# Reworking a nanobody against a Piscirickettsiaceae oxidoreductase

The target is an SDR family NAD(P)-dependent oxidoreductase from Piscirickettsiaceae, possibly a single domain of it. All structures and binding outcomes here are predicted rather than measured.

Target sequence: MTKPVPSSIRFQNNQLKGRVYLVTGASGGLGGATALALAKLGASVILSGRNEKKLDSLYDTIEAENCPQAAIIPFDLALTDAQIYEQLAHSIYNEFKRLDGIVHAACHLGVIGPLASQEASEWLKTQQVNVNACLLINKACAPLLLQSDAASITTISDSSARQNKAYWGAYGVSKSALETFSAILADEYENSPINCNVFIPGPCVLPVRKKTHPGEEVDGLSTTEALTDAILQVIHSEQSGQRYSL

Starting nanobody: EVQLVESGGGVVQPGGSLRLSCAASGFTLSDYAMYWYRQAAGIERELIASINSGGTTNYVDSVKGRFTISRDNSENTMYLQMNSLRAEDTGLYYCARPKRGYIDIGGYYNPRLAYWGQGTLVTVSS

In silico complex, binder last:
């Protein structure tokens, strides 16, 4: 079912030199921290998200740390046209000629509340951003990932949302769907260089948790640094089809 | 300093041809997607053609088959060859470059263009 996030990998300087990673939700806390950590290990990171000001700031940080030059692709995962996702993959190929990993850190919380109260358009948007976009990106980028000697697709679940409790709405459904999607994809890719794994960060200090657990004390929650260390372990796991819980 | 300087505009009869140049300085032109825009009087600038860092070109329907975007990396210069010119092609033509780091994914997402030239005027009249 789930396994503990491993702690066995020791990363060396420039271990990821020459490798290219796409990070969605890079303007968010976990996505941004993950992108920076990959860059500090020598990777070229593609920063994707909607908030260009935050993407610019992250780009400047990566440059100031003397990491390999990053790239920015502003992108709205609510878009449903499959052709734009093909163009995303084509642009990555034109710029980098390779892709060695995808970190799906973007998410849309939507509306927390009873299922009977969910607006259809908000439901559809949540599934589009959290689930369909991952499929579309993975599908479009698969030719690039298959040419890597070791590729990863990392998806992010939510420990609270996956418990099938009342009021988690479209978000809860979307996180369960993502976990199933990752398992199916891992099985299909079992004889390929692509490992597909799920990271379940547990209770942590993130903006989405403030909305789902208002008034909760931050003591005892995982820090961004702890989450980043853990997700790096998941990204570089030699196993596939796993659900890693922090 | 990033600078873009357009040239090659002028007056031409319908059916005629012009070649516009965009000389770039302060950056390596081949590292960026580059764009041609035009602006008719009283109208917002419109994208007409692009060439990405890999050399892939794109054109709006109104100019396909008539205009050709190209570049000469040794001269750090982009070109727009305009053939079979029509009166509606009259306008001020600009070249533009996106903000550093940004990758263009085509017409579904407008590139954030940070640098523009002064423009070169093309007048198509009988």
């Amino acid at each position: 079912m789930t396994k503990p996030v491993p702690s066995s990998i020791r990363f060396q300087n420039n271990q990821l030199k020459g490798r290219v990673y796409l990070v969605t939700g890079a303007s968010g806390g976990l996505g941004g921290a993950t992108a920076l950590a990959l860059a500090k290990l020598g990777a070229s990171v593609i920063l994707s998200g909607r908030n260009e000001k935050k993407l610019d700031s992250l780009y400047d940080t990566i440059e100031a740390e003397n990491c390999p030059q990053a790239a920015i692709i502003p992108f709205d995962l609510a878009l449903t046209d499959a052709q734009i996702y093909e163009q995303l993959a084509h642009s990555i190929y034109n710029e980098f000629k390779r892709l060695d990993g995808i970190v799906h850190a973007a998410c849309h919380l939507g509306v927390i509340g009873p299922l009977a109260s969910q607006e259809a358009s908000e439901w559809l948007k949540t599934q589009q951003v959290n689930v369909n976009a991952c499929l579309l990106i993975n599908k479009a980028c698969a030719p690039l990932l298959l040419q890597s000697d070791a590729a990863s697709i990392t998806t992010i679940s939510d420990s609270s949302a996956r418990q099938n409790k009342a009021y988690w709405g479209a978000y809860g459904v979307s996180k369960s769907a993502l976990e199933t999607f990752s398992a199916i994809l891992a099985d299909e890719y079992e004889n390929s260089p692509i490992n597909c794994n799920v990271f379940i960060p547990g209770p942590c200090v993130l903006p989405v948790r403030k909305k789902t657990h208002p008034g909760e004390e931050v003591d005892g929650l995982s820090t961004t640094e702890a989450l980043t260390d853990a997700i790096l372990q998941v990204i570089h796991s030699e196993q596939s089809g796993q659900r890693y819980s922090l | 300093e990033v600078q873009l300087v357009e040239s090659g505009g002028g007056v031409v009869q319908p059916g005629g041809s012009l070649r516009l140049s965009c000389a770039a300085s302060g950056f390596t032109l081949s590292d960026y997607a580059m764009y041609w825009y035009r602006q008719a009087a009283g109208i917002e600038r419109e994208l007409i053609a692009s060439i990405n860092s890999g050399g892939t070109t794109n054109y709006v329907d109104s100019v396909k088959g008539r205009f050709t975007i190209s570049r000469d990396n040794s001269e750090n210069t982009m070109y727009l060859q305009m053939n079979s010119l029509r009166a509606e092609d009259t306008g001020l033509y600009y070249c533009a470059r996106p903000k550093r780091g940004y990758i263009d994914i085509g017409g579904y997402y407008n590139p954030r263009l940070a640098y523009w030239g002064q423009g070169t005027l093309v007048t198509v009249s009988s």

Numbering runs sequentially along each chain, not by an antibody scheme.

The binder docks through its third hypervariable loop, CDR3. Its G101 and I103 form backbone hydrogen bonds with target strand residue I72, while its Y102 lies against target E52, D56, I72 and P74. Binder I105 and Y108 cover a largely hydrophobic patch of target F75, I84, Q87 and L88. Binder K99, R100 and R112 form salt bridges with the acidic stretch from target E52 to E63.

## Round 1: R100L

Binder R100 rests on target Y59 and pairs with D60 and E63. The R100L variant shows poorer predicted binding and is dropped. No reliable pose emerges, but leucine plausibly suffers from offering no charge to this acidic surface.

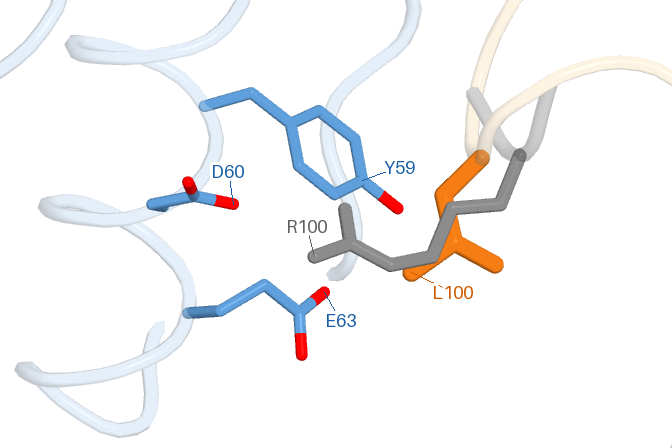
R100L near target Y59, D60 and E63, with the old side chain gray, the new one orange and target residues blue. The close-ups each come from a single predicted structure, whose polar contacts are dashed; the discussion ignores those that don't recur across predictions.

## Round 2: N52S and I105V

Binder N52, in CDR2, grazes target N94, while binder I105 sits against target F75 and L88. In summary, the pair leaves predicted binding about level, and neither substitution is kept.

Serine brushes target N94 and E95. Valine keeps target L88 and trades F75 for I84 and Q87, and binder T56 gains contact with target N94. Gains and losses may cancel.

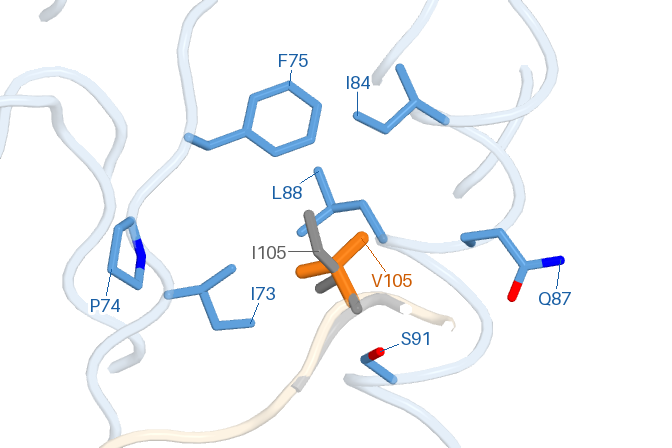
I105V among target I73, P74, F75, I84, Q87, L88 and S91.

## Round 3: I105V and Y109F

Binder I105 contacts target F75 and L88, and binder Y109, also in CDR3, just reaches target E52. The binder with both substitutions is expected to bind about as avidly as the running best, which stays in place.

Valine meets target Q87 and L88, phenylalanine finds no lasting partner, and binder Y108 picks up target L79. This round cannot separate the two effects.

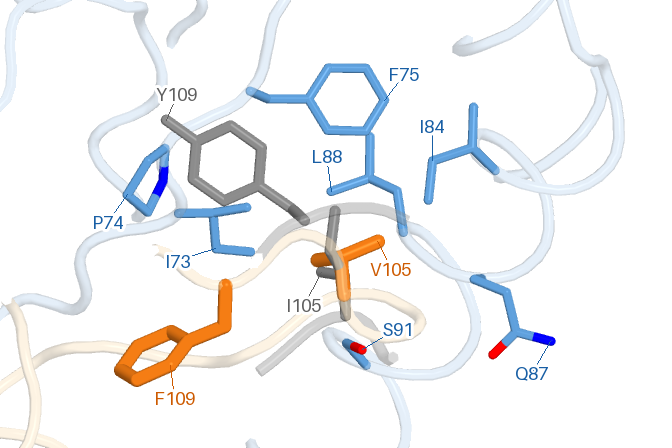
I105V and Y109F, with target I73, P74, F75, I84, Q87, L88 and S91.

## Round 4: Y109F

Binder Y109 only skims target E52. Built from the running best, the Y109F variant is predicted to be the stronger binder and is carried forward.

The ring now lies against target E52, P74 and F75, and binder R112 adds contact with target D56. Without a hydroxyl to bury, the ring probably settles more easily against proline and phenylalanine.

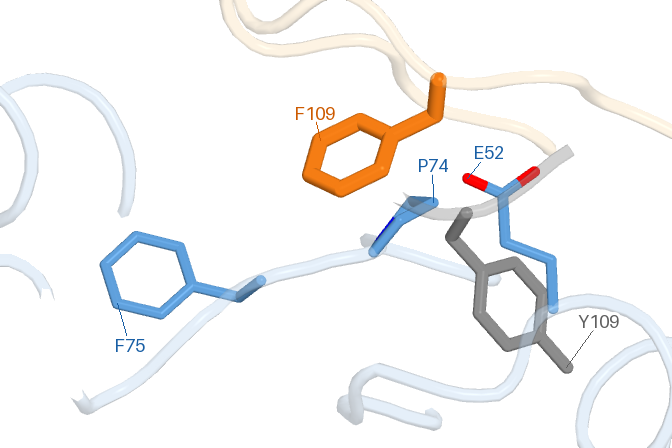
Y109F near target E52, P74 and F75, with the old binder overlaid on the new pose.

## Round 5: F109L

Binder F109 lies against target E52, P74 and F75. Where F109L is made, modelled affinity slips, so phenylalanine stays. The variant cannot be placed with confidence, though a branched side chain may be a poor stand-in for a flat ring.

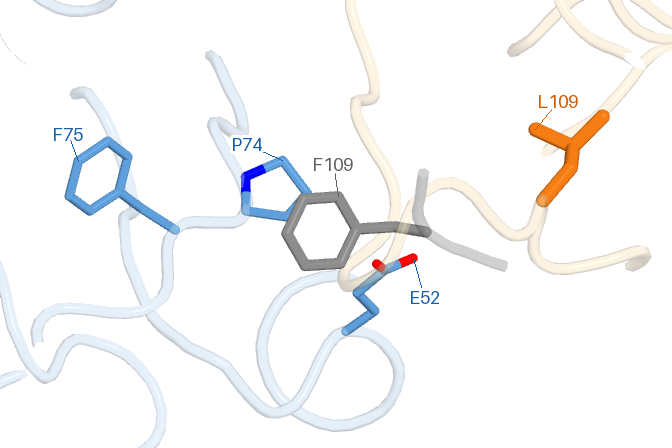
F109L overlaid on the earlier pose, near target E52, P74 and F75.

## Round 6: F109P

Proline now replaces the binder ring that contacts target E52, P74 and F75. The F109P variant shows poorer computed binding and is set aside.

Proline holds no stable contact, and the pose moves, taking binder K99 and R100 off target Y59. Both the missing aromatic surface and proline's constrained backbone could contribute.

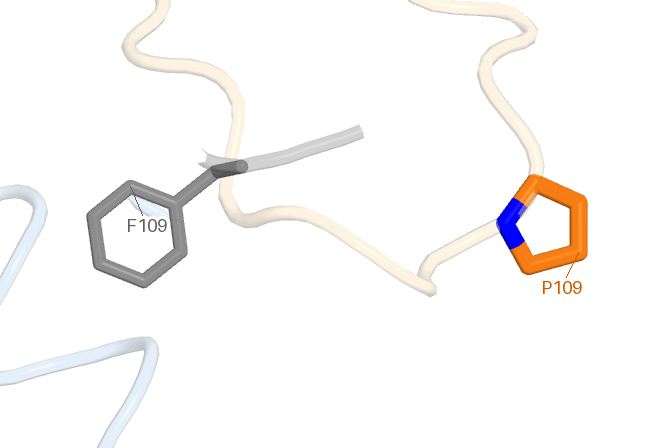
F109P, with the old binder overlaid on the new pose.

## Round 7: F109M

Methionine replaces binder F109 beside target E52, P74 and F75. The direction of predicted binding is sharply downward, and F109 is retained.

There is no trustworthy pose to inspect. With leucine, proline and methionine all falling short, the site seems to need aromatic shape as well as hydrophobicity.

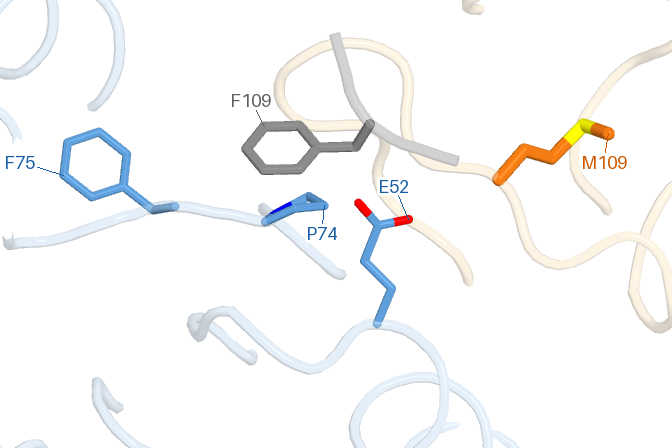
F109M overlaid on the earlier pose, near target E52, P74 and F75.

## Round 8: R100K

In the running best, binder R100 makes a backbone hydrogen bond to target Y59 and leans on Q69. The binder with R100K is expected to bind more avidly and becomes the running best.

Lysine makes the same contacts, so they do not explain the gain. Unlike leucine, it preserves a positive charge near the target's acidic residues.

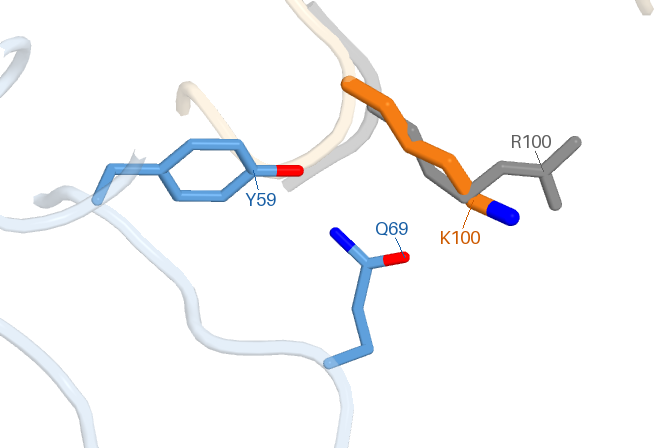
R100K beside target Y59 and Q69.

## Round 9: I105V

Binder I105 now nestles among target I73, F75, I84 and L88. Made from the running best, the I105V variant is modelled as the weaker binder and is not kept.

Valine reaches only target Q87 and L88. Binder Y102 and I103 gain contacts, but binder K99 and K100 lose target Y59. One carbon smaller, valine probably fills the hydrophobic patch less well.

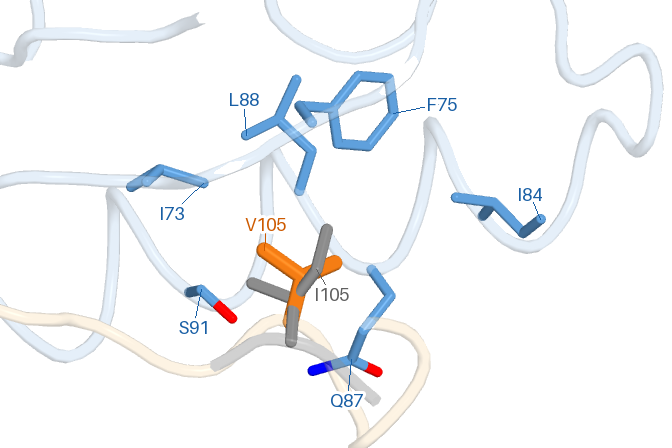
I105V among target I73, F75, I84, Q87, L88 and S91.

## Round 10: A114L

Binder A114, late in CDR3, has no consistent contact with the target. With A114L, predicted affinity falls steeply, and the running best stands.

Leucine finds no partner either, but the pose changes. Binder K99 loses target Y59 and D60, while binder K100 gains a salt bridge to target E63. The extra bulk may act indirectly by reshaping the loop.

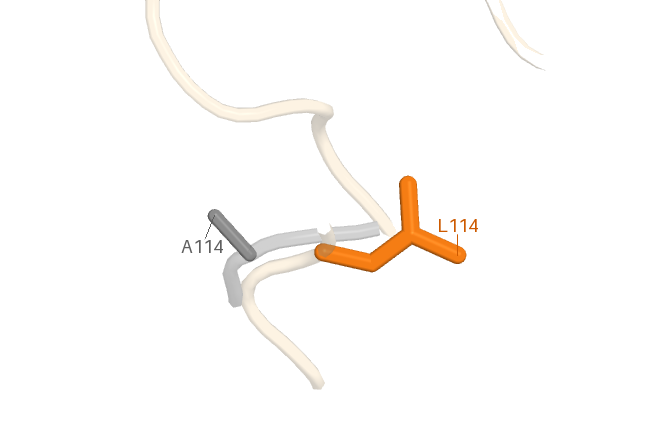
A114L, with the old binder overlaid on the new pose.

## Round 11: D104L

Binder D104 has no stable target partner in the running best. The D104L variant shows better predicted binding and is adopted.

Leucine only grazes target S91. The binder repositions: its N52 hydrogen bonds to the backbone of target N94 and its K100 pairs with target E63, while its K99 lets go of target Y59 and D60. Removing a negative charge near an acidic target may matter more than leucine's own packing.

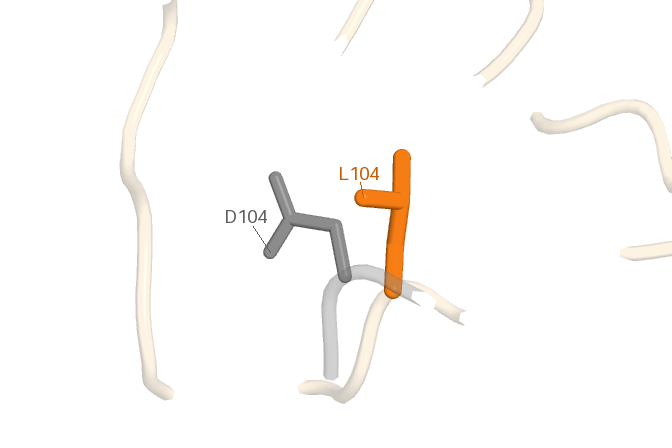
The D104L substitution in close-up.

## Round 12: Y102D and L104R

Binder Y102 hydrogen bonds to target D56 and lies against D56, I72 and P74, while binder L104 brushes target S91. Predicted binding for the pair heads steeply downward, and both are discarded.

Aspartate merely skims target I72 and P74, as arginine does P74 and S91. The pose moves, and binder N110 and L113 lose target E52. Replacing a well-packed ring with an acid near target D56 is a likely cost, but neither substitution is tested alone.

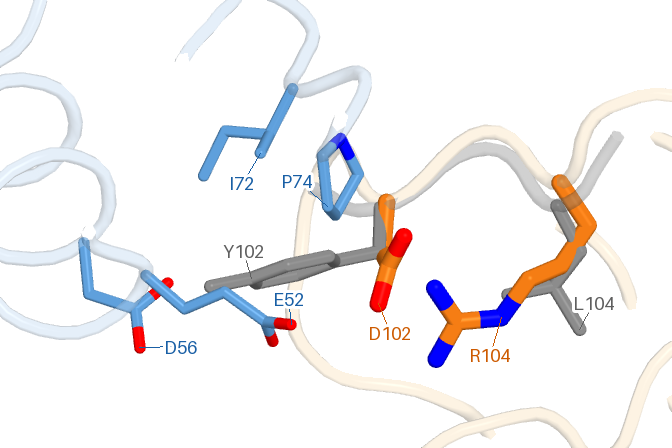
Y102D and L104R, with target E52, D56, I72 and P74.

## Round 13: N58H

Binder N58, in CDR2, lightly touches target N94. With N58H, the binder is predicted to bind about as avidly as the running best, so asparagine stays. Histidine makes glancing contacts with target Q87, H90 and N94, probably too faint to matter.

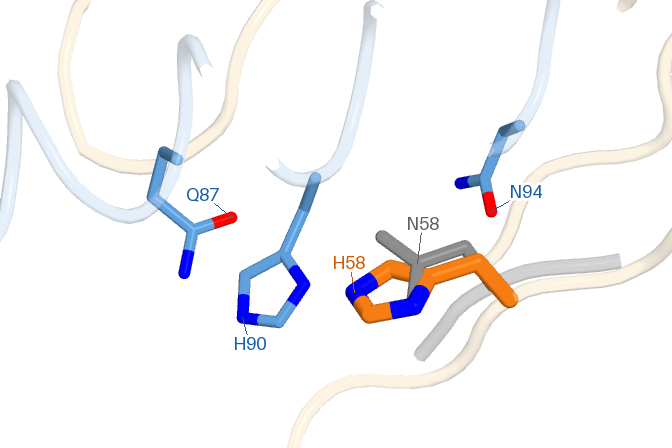
N58H near target Q87, H90 and N94.

## Round 14: I105V

In the current pose, binder I105 rests on target F75 and Q87. Built on this running best, the I105V variant is the weaker binder by prediction, and isoleucine remains.

Valine contacts target Q87 and L88. It misses F75 in every round that includes it, suggesting that isoleucine's longer reach is useful.

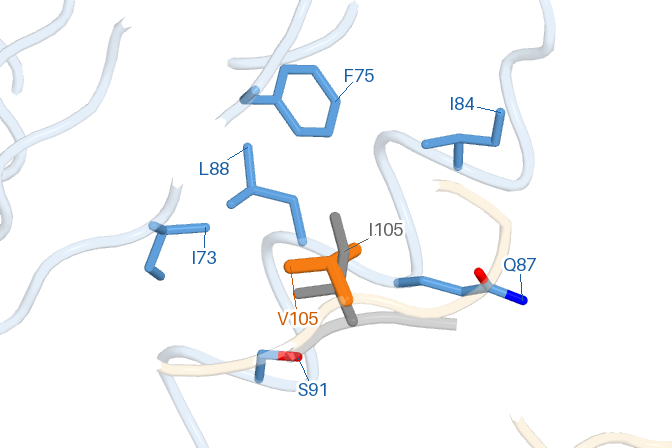
I105V among target I73, F75, I84, Q87, L88 and S91.

## Round 15: L113E and A114L

Binder L113 lies against target E52 and P74, while binder A114 has no regular partner. Where both substitutions are made, computed affinity climbs, and both are kept.

Glutamate sits near the like charge of target E52, and the new leucine makes no lasting contact. Binder N52 gains a hydrogen bond to target E95, and binder Y102 and I105 gain target E52 and L88, respectively. Losses include the salt bridge from binder R112 to target E52.

These contacts do not readily explain the improvement. A114L alone fares badly in round 10, but on a different background, so neither substitution can take the credit.

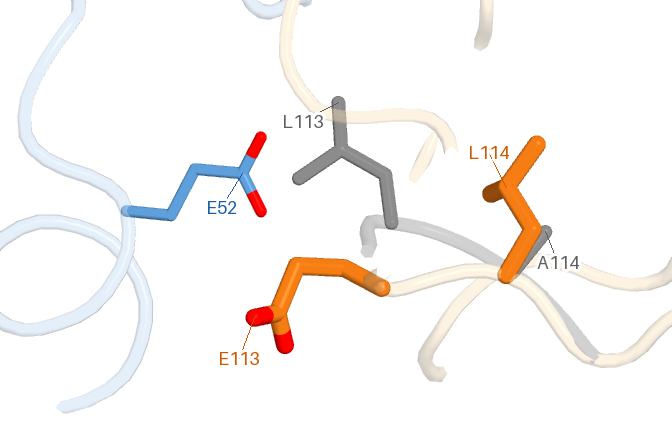
L113E and A114L with target E52, the old binder overlaid on the new pose.

## The final design and what the target wants

The overall best is the round 15 design, carrying R100K, D104L, Y109F, L113E and A114L. It is predicted to bind far better than the start, with a confidently modelled interface.

Final sequence: EVQLVESGGGVVQPGGSLRLSCAASGFTLSDYAMYWYRQAAGIERELIASINSGGTTNYVDSVKGRFTISRDNSENTMYLQMNSLRAEDTGLYYCARPKKGYILIGGYFNPRELYWGQGTLVTVSS

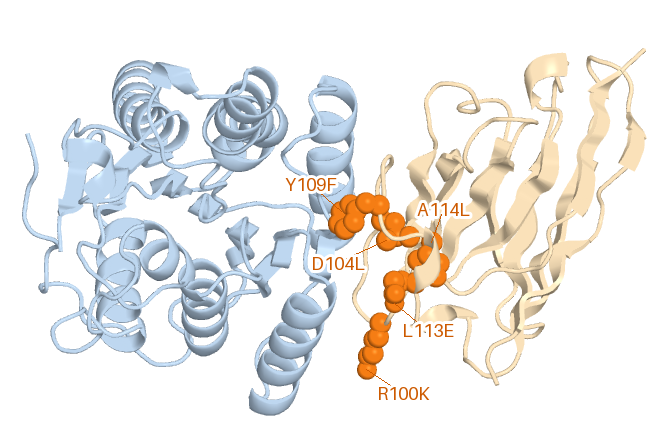
The whole final complex, with the target pale blue, the binder pale orange and side chains that differ from the start as orange spheres.

The predictions favor a CDR3 that pairs its backbone, at G101 and I103, with target I72 and sets aromatic rings around target P74. Binder Y102 supplies one ring and a hydrogen bond to target D56. Binder F109 supplies another, reaching target R50, F75 and D76 as well. Binder Y108 and N110 hydrogen bond to target E52, and CDR2 adds contacts with target N94 and E95.

They also favor isoleucine at binder 105, against target F75 and L88, and leucine over aspartate at binder 104. Positive side chains at binder 99 and 100 complement target E52, D56 and E63, with lysine the best of those tried at 100.

On the binder, the predictions argue against non-aromatic residues at 109, valine at 105, leucine at 100 and the Y102D and L104R pair. A114L is favored only as tested with L113E in the D104L background, so a substitution is best judged in the design that will carry it.